Q: How does a binder grip a greasy patch ringed by charges of both signs? That is the problem at this site on the HTH-type transcriptional regulator CmtR, from Actinomycetes.

Target: MLTLAADIEVLARFGRALADPIRCRILLTLREAPAYPADLAEALQISRTRLSNHLACLRDCGLVVTVPDGRRSRYELADERLGHALDDLRAAVVAVDADRTCPDADEKECC

Starting minibinder, 77 residues: HLSKEEQLAAIRAEREIVNQQFNAKRDALKRRLRDAKEAGDQDAYEKVHAALLKVIVKQMDVNEEFDAQLRAVRAQQ

A: It has to cover nonpolar surface while leaving the charges either paired or in water. The binder's second helix lays L53, I56, V57 and M60 against CmtR. Around them, E46, K54 and D61 form salt bridges with target R72, E42 and R25, respectively, while R26 reaches from the first helix to target E32. All structures and binding effects here are computed, not measured.

Q: Call the best design so far the template, with every mutation made on that binder. As a first step, does A50I/A75G cost us anything in binding?

A: No, predicted binding holds about level, and the template stays. Where A50 only grazes target D39, the larger isoleucine rests against target D39 and E42. Acidic residues may offer little reward for extra hydrocarbon. Position 75 has no lasting contact either way.

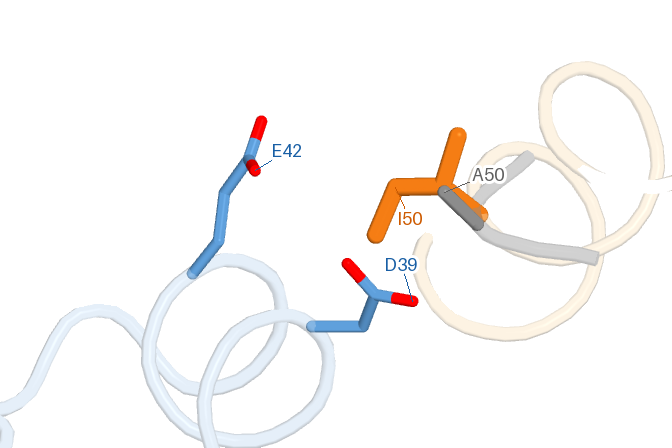
A50I beside target D39 and E42, with the old side chain gray, the new one orange and target residues blue. Dashes in these pictures mark polar contacts in a single prediction; the discussion ignores those that don't recur across predictions.

Q: Would you expect D61E/R71Q to help the binder engage CmtR?

A: No, it should hinder engagement. Glutamate keeps D61's charge but loses its salt bridge, merely brushing target R25 and Q45. The extra methylene probably misplaces the carboxylate. Position 71, farther along the second helix, skims target A98 before and after.

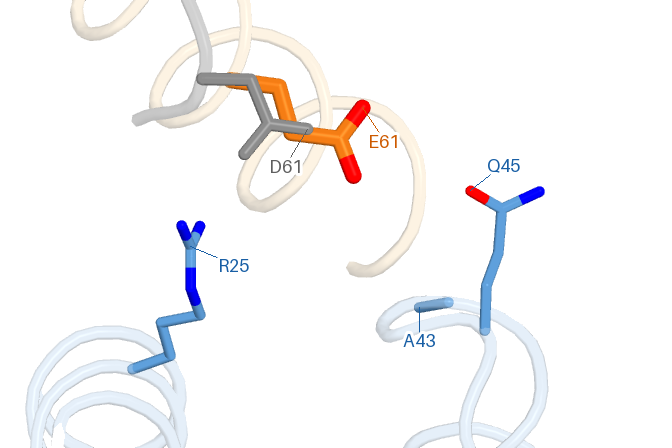
D61E with target R25, A43 and Q45.

Q: Which better describes R26A/D61E: a stronger binder than the template, or a weaker one?

A: A weaker one, as modelled. Alanine gives up R26's packing and salt bridge with target E32, and E61 again fails to pair with target R25. Two charge pairs disappear together, so their shares of the loss are unclear.

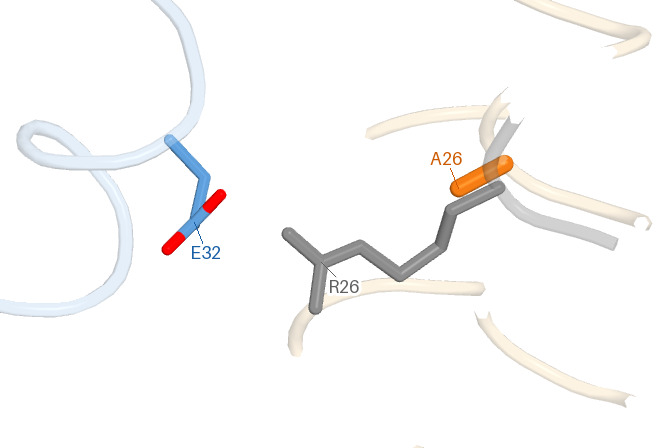
R26A with target E32.

Q: Does I56Q/R71V cost us any binding?

A: Yes, the predicted loss is large. The variant has no reliable placement on CmtR, so its new contacts are unknown. In the template, I56 lies against target T29 and E32, whereas R71 hardly reaches target A98. A polar amide in the middle of the interface is the likelier cause.

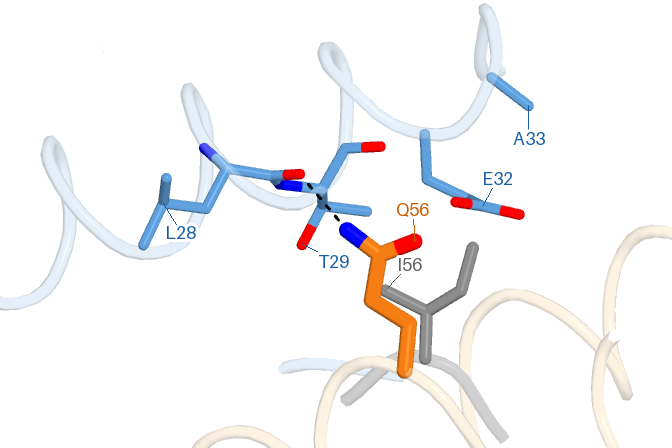
I56Q among target L28, T29, E32 and A33.

Q: Would you expect I56V/M60H to help?

A: No, it should hinder engagement severely, and no dependable complex emerges. Valine shortens the side chain facing target T29 and E32, while histidine puts a polar ring where flexible M60 meets target R25 and L28. Either could disturb the nonpolar fit.

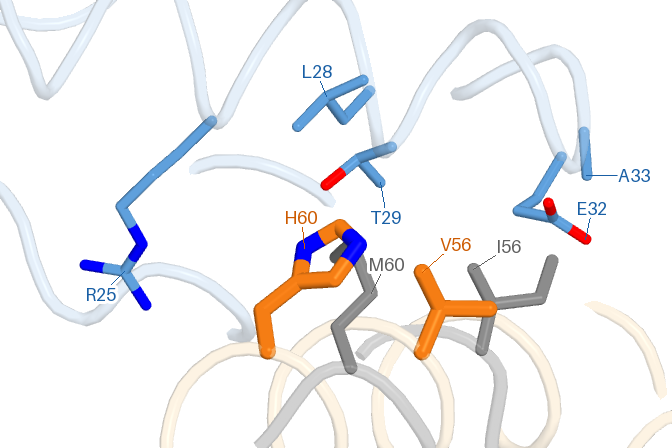
I56V/M60H with target R25, L28, T29, E32 and A33.

Q: Is H49F/D61L a stronger binder than the template, or a weaker one?

A: Weaker, by prediction. On the second helix, H49 hydrogen-bonds to the backbone of target P34; phenylalanine leans on target A33 and P34 but cannot make that bond. L61 touches target R25 with no charge to pair it. Elsewhere, M60 gains contact with target T29 and binder R74 with target D99, while R26 stops packing against target E32. The added contacts apparently cannot repay the lost polar bonds.

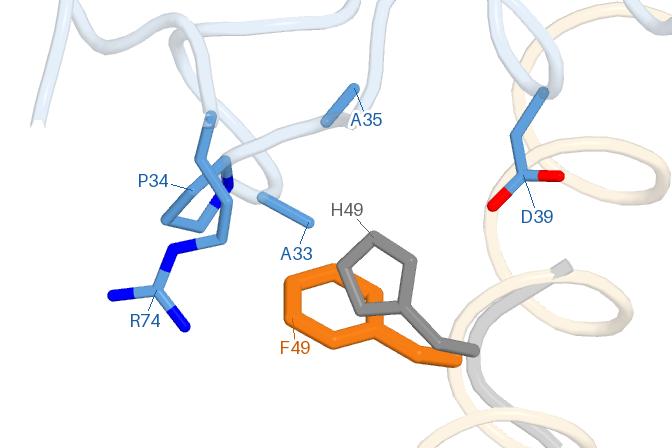
H49F with target A33, P34, A35, D39 and R74.

Q: Is there a binding cost to Y45E/V57L?

A: Yes, computed binding drops. L57 still meets target A43 and L44, but K54 loses its packing against target A43, perhaps because leucine crowds that space. Glutamate at 45 also loses the tyrosine's faint contact with target R74. The drop comes despite a new salt bridge from binder K30 to target E32.

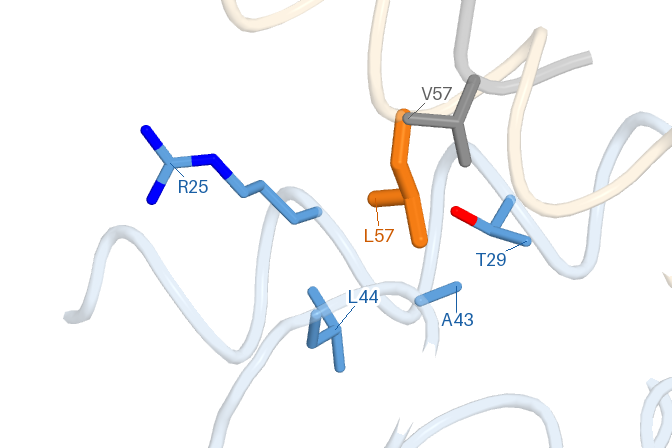
V57L with target R25, T29, A43 and L44.

Q: Should E16A/Y45F help the binder engage?

A: No, modelled engagement seems unaffected, and the template is unchanged. Position 16, on the first helix, makes no persistent contact with either side chain. Phenylalanine grazes target R74 just as tyrosine does, suggesting that the hydroxyl contributes little.

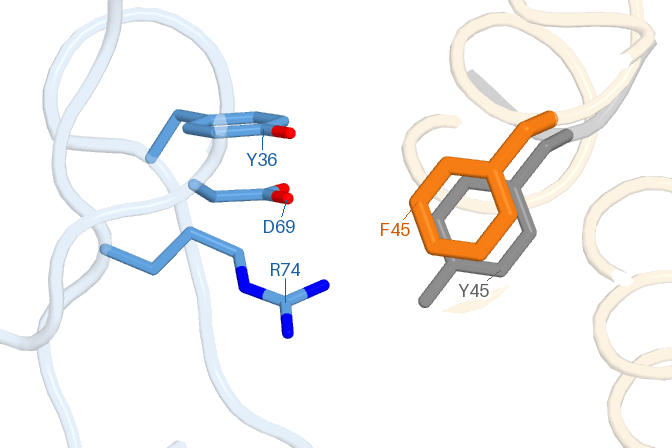
Y45F near target Y36, D69 and R74.

Q: Which describes K30R/I56N, stronger or weaker?

A: Far weaker in the prediction, with no trustworthy bound arrangement. K30R preserves a positive charge on the first helix, where lysine only brushes target E32. I56N is the harsher change, offering target T29 and E32 a short amide in place of branched hydrocarbon. The resemblance to the I56Q variant points toward position 56.

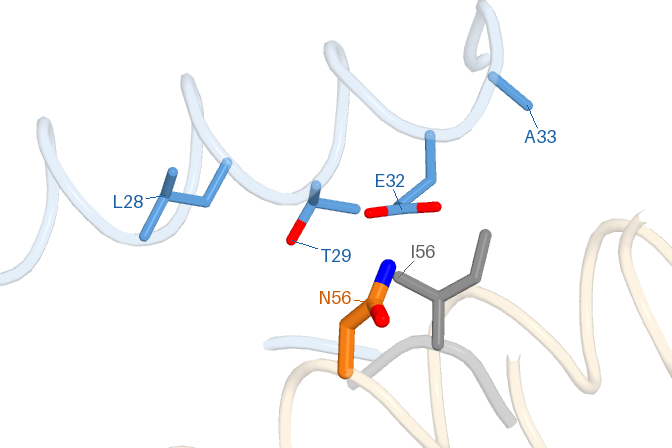
I56N among target L28, T29, E32 and A33.

Q: Does L52K/I56V cost us anything?

A: Yes, binding is predicted to weaken. V56 keeps contact with target E32 but loses target T29, so isoleucine's extra carbon seems useful. Position 52 merely swaps a glancing contact with target A33 for one with target E32. Since valine permits a defined complex here, M60H probably contributes to the larger loss with I56V/M60H.

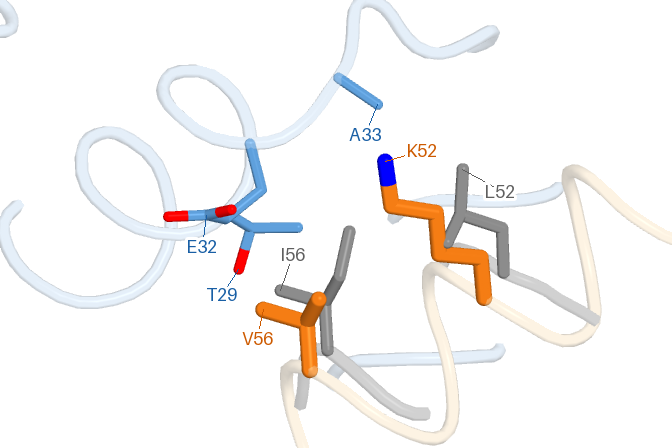
L52K/I56V with target T29, E32 and A33.

Q: Would you expect E46S/L53K to improve engagement?

A: No, it should hinder it greatly, leaving the binder's placement uncertain. Serine removes the charge that pairs with target R72, and lysine adds one where L53 sits against target A35 and D39. Even near an aspartate, taking lysine out of water may be costly, though either mutation could be responsible.

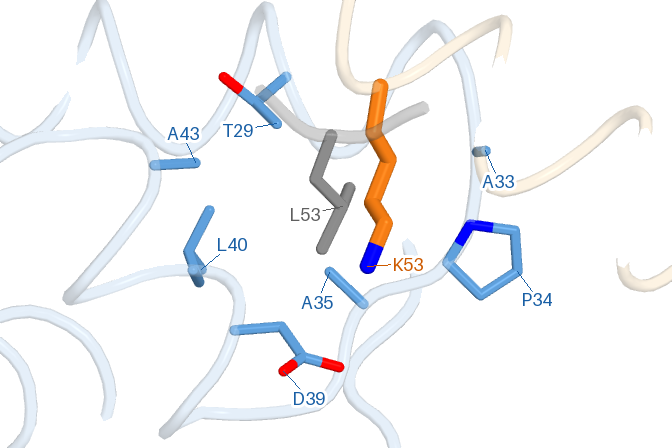
L53K with target T29, A33, P34, A35, D39, L40 and A43.

Q: Does K30R/E46D make a stronger binder or a weaker one?

A: A stronger one, as computed, and it becomes the template. R30 turns a marginal contact with target E32 into a hydrogen bond to its backbone, plausibly through arginine's longer reach and multiple donors. D46 keeps the salt bridge to target R72 with a shorter chain that may lose less freedom on binding. This step cannot separate their contributions.

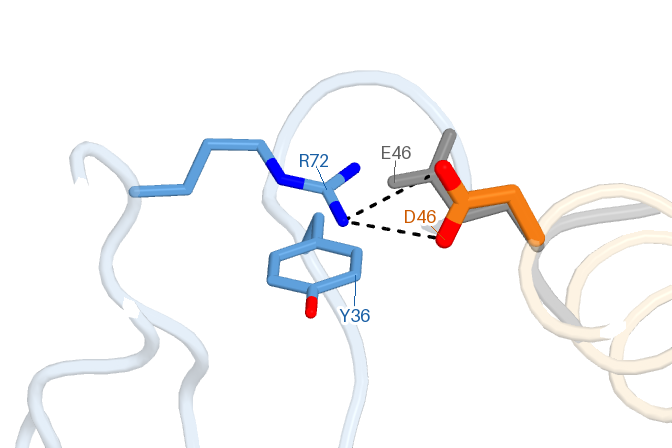
E46D with target Y36 and R72.

Q: With K30R/E46D carried forward, does I56R/V57Y cost any binding?

A: Yes, a great deal is predicted to go, and the variant finds no convincing position. I56 fits against target T29 and E32, and V57 against target A43 and L44. A long charged chain and a bulky ring probably overfill these close quarters.

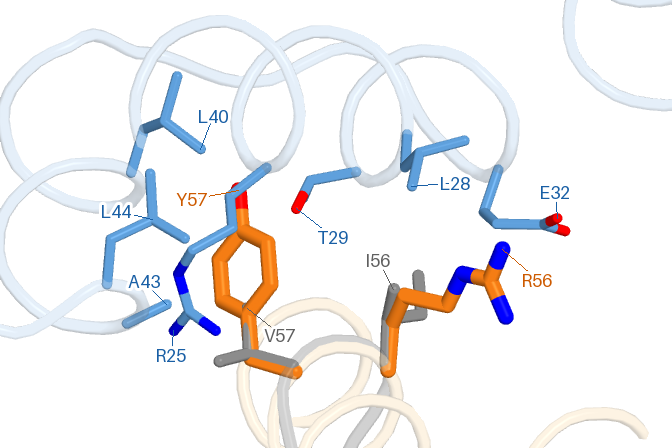
I56R/V57Y laid onto the template's pose, with target R25, L28, T29, E32, L40, A43 and L44.

Q: Would you expect R26K/M60I to help?

A: Yes, it should help, and both mutations join the template. In the outgoing template, M60 rests on target L28 alone; I60 meets target L28 and T29, and V57 now reaches that threonine too. K26 retains the salt bridge to target E32 without arginine's packing. A snugger fit from the branched isoleucine is a reasonable inference, though neither mutation appears alone.

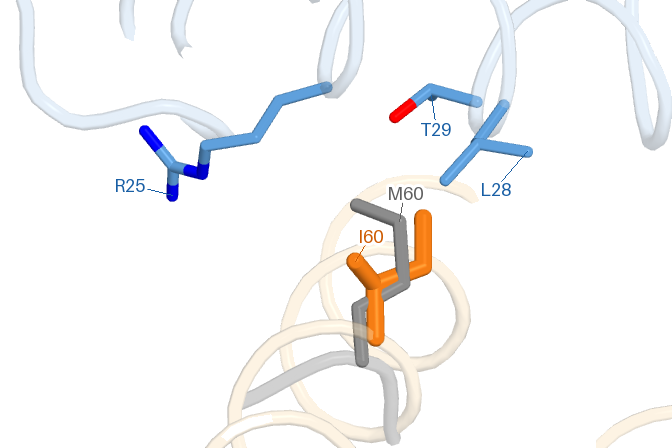
M60I with target R25, L28 and T29.

Q: Is D43E/A51T stronger or weaker than this new template?

A: Neither; it is predicted to bind about equally, so it is not kept. Both positions lie on the second helix without sustained target contact, before or after, which probably explains their tolerance.

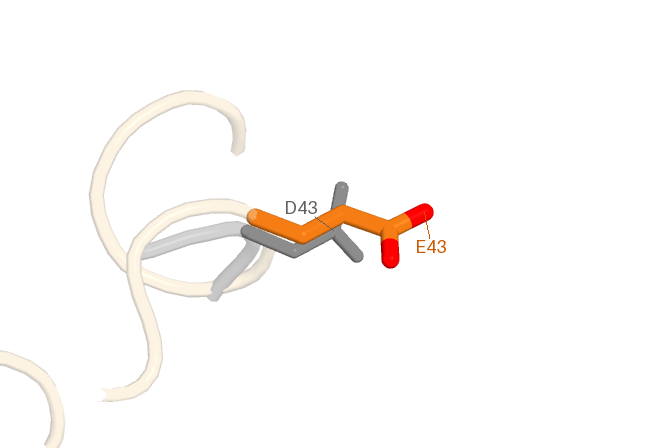
D43E, with no target residue close enough to draw.

Q: Does I56N/D61Q cost us anything in binding?

A: Yes, modelled binding falls steeply, and the complex is too uncertain to read. Asparagine replaces the hydrocarbon against target T29 and E32, while neutral glutamine cannot form D61's salt bridge with target R25. Both changes echo earlier losses at these positions.

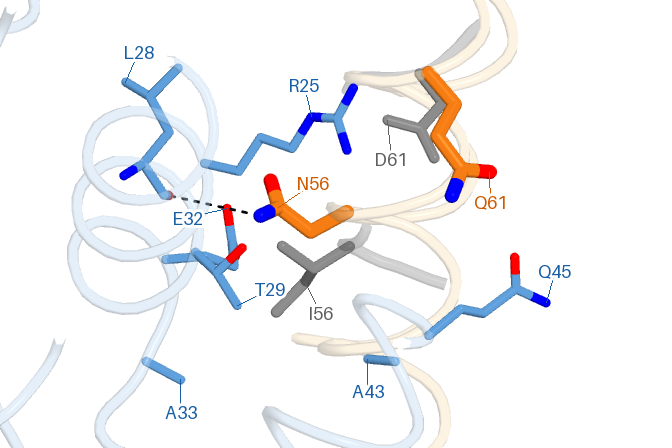
I56N/D61Q with target R25, L28, T29, E32, A33, A43 and Q45.

Q: Which design comes out best overall?

A: The one carrying R26K/K30R/E46D/M60I, which is predicted to bind far better than the start and has a confidently modelled interface.

Its sequence: HLSKEEQLAAIRAEREIVNQQFNAKKDALRRRLRDAKEAGDQDAYDKVHAALLKVIVKQIDVNEEFDAQLRAVRAQQ

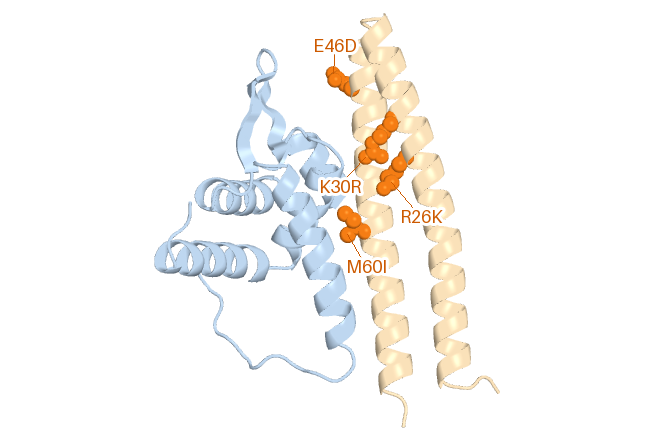
The whole final complex, with the target pale blue, the binder pale orange and side chains that differ from the start as orange spheres.

Q: So what does CmtR want from a binder?

A: The predictions favor a closely fitted aliphatic stripe on the second helix: L53 against target A35 and D39, I56 against target T29 and E32, V57 against target T29, A43 and L44, and I60 against target L28 and T29.

Around it they favor polar partners of suitable reach. K26 and R30 supply positive charges for target E32, as K54 does for target E42. D46 and D61 offer short acids to target R72 and R25, and H49 donates a hydrogen bond to the backbone of target P34.

Because the mutations come in pairs, the recurring patterns are the firmest: every variant that replaces I56 or D61 fares worse, even with valine at 56 or glutamate at 61. Changes away from the interface offer little. More tentatively, the predictions favor keeping a hydrogen-bond donor at 49 and avoiding a charge at 53, extra bulk at 57 and a polar ring at 60.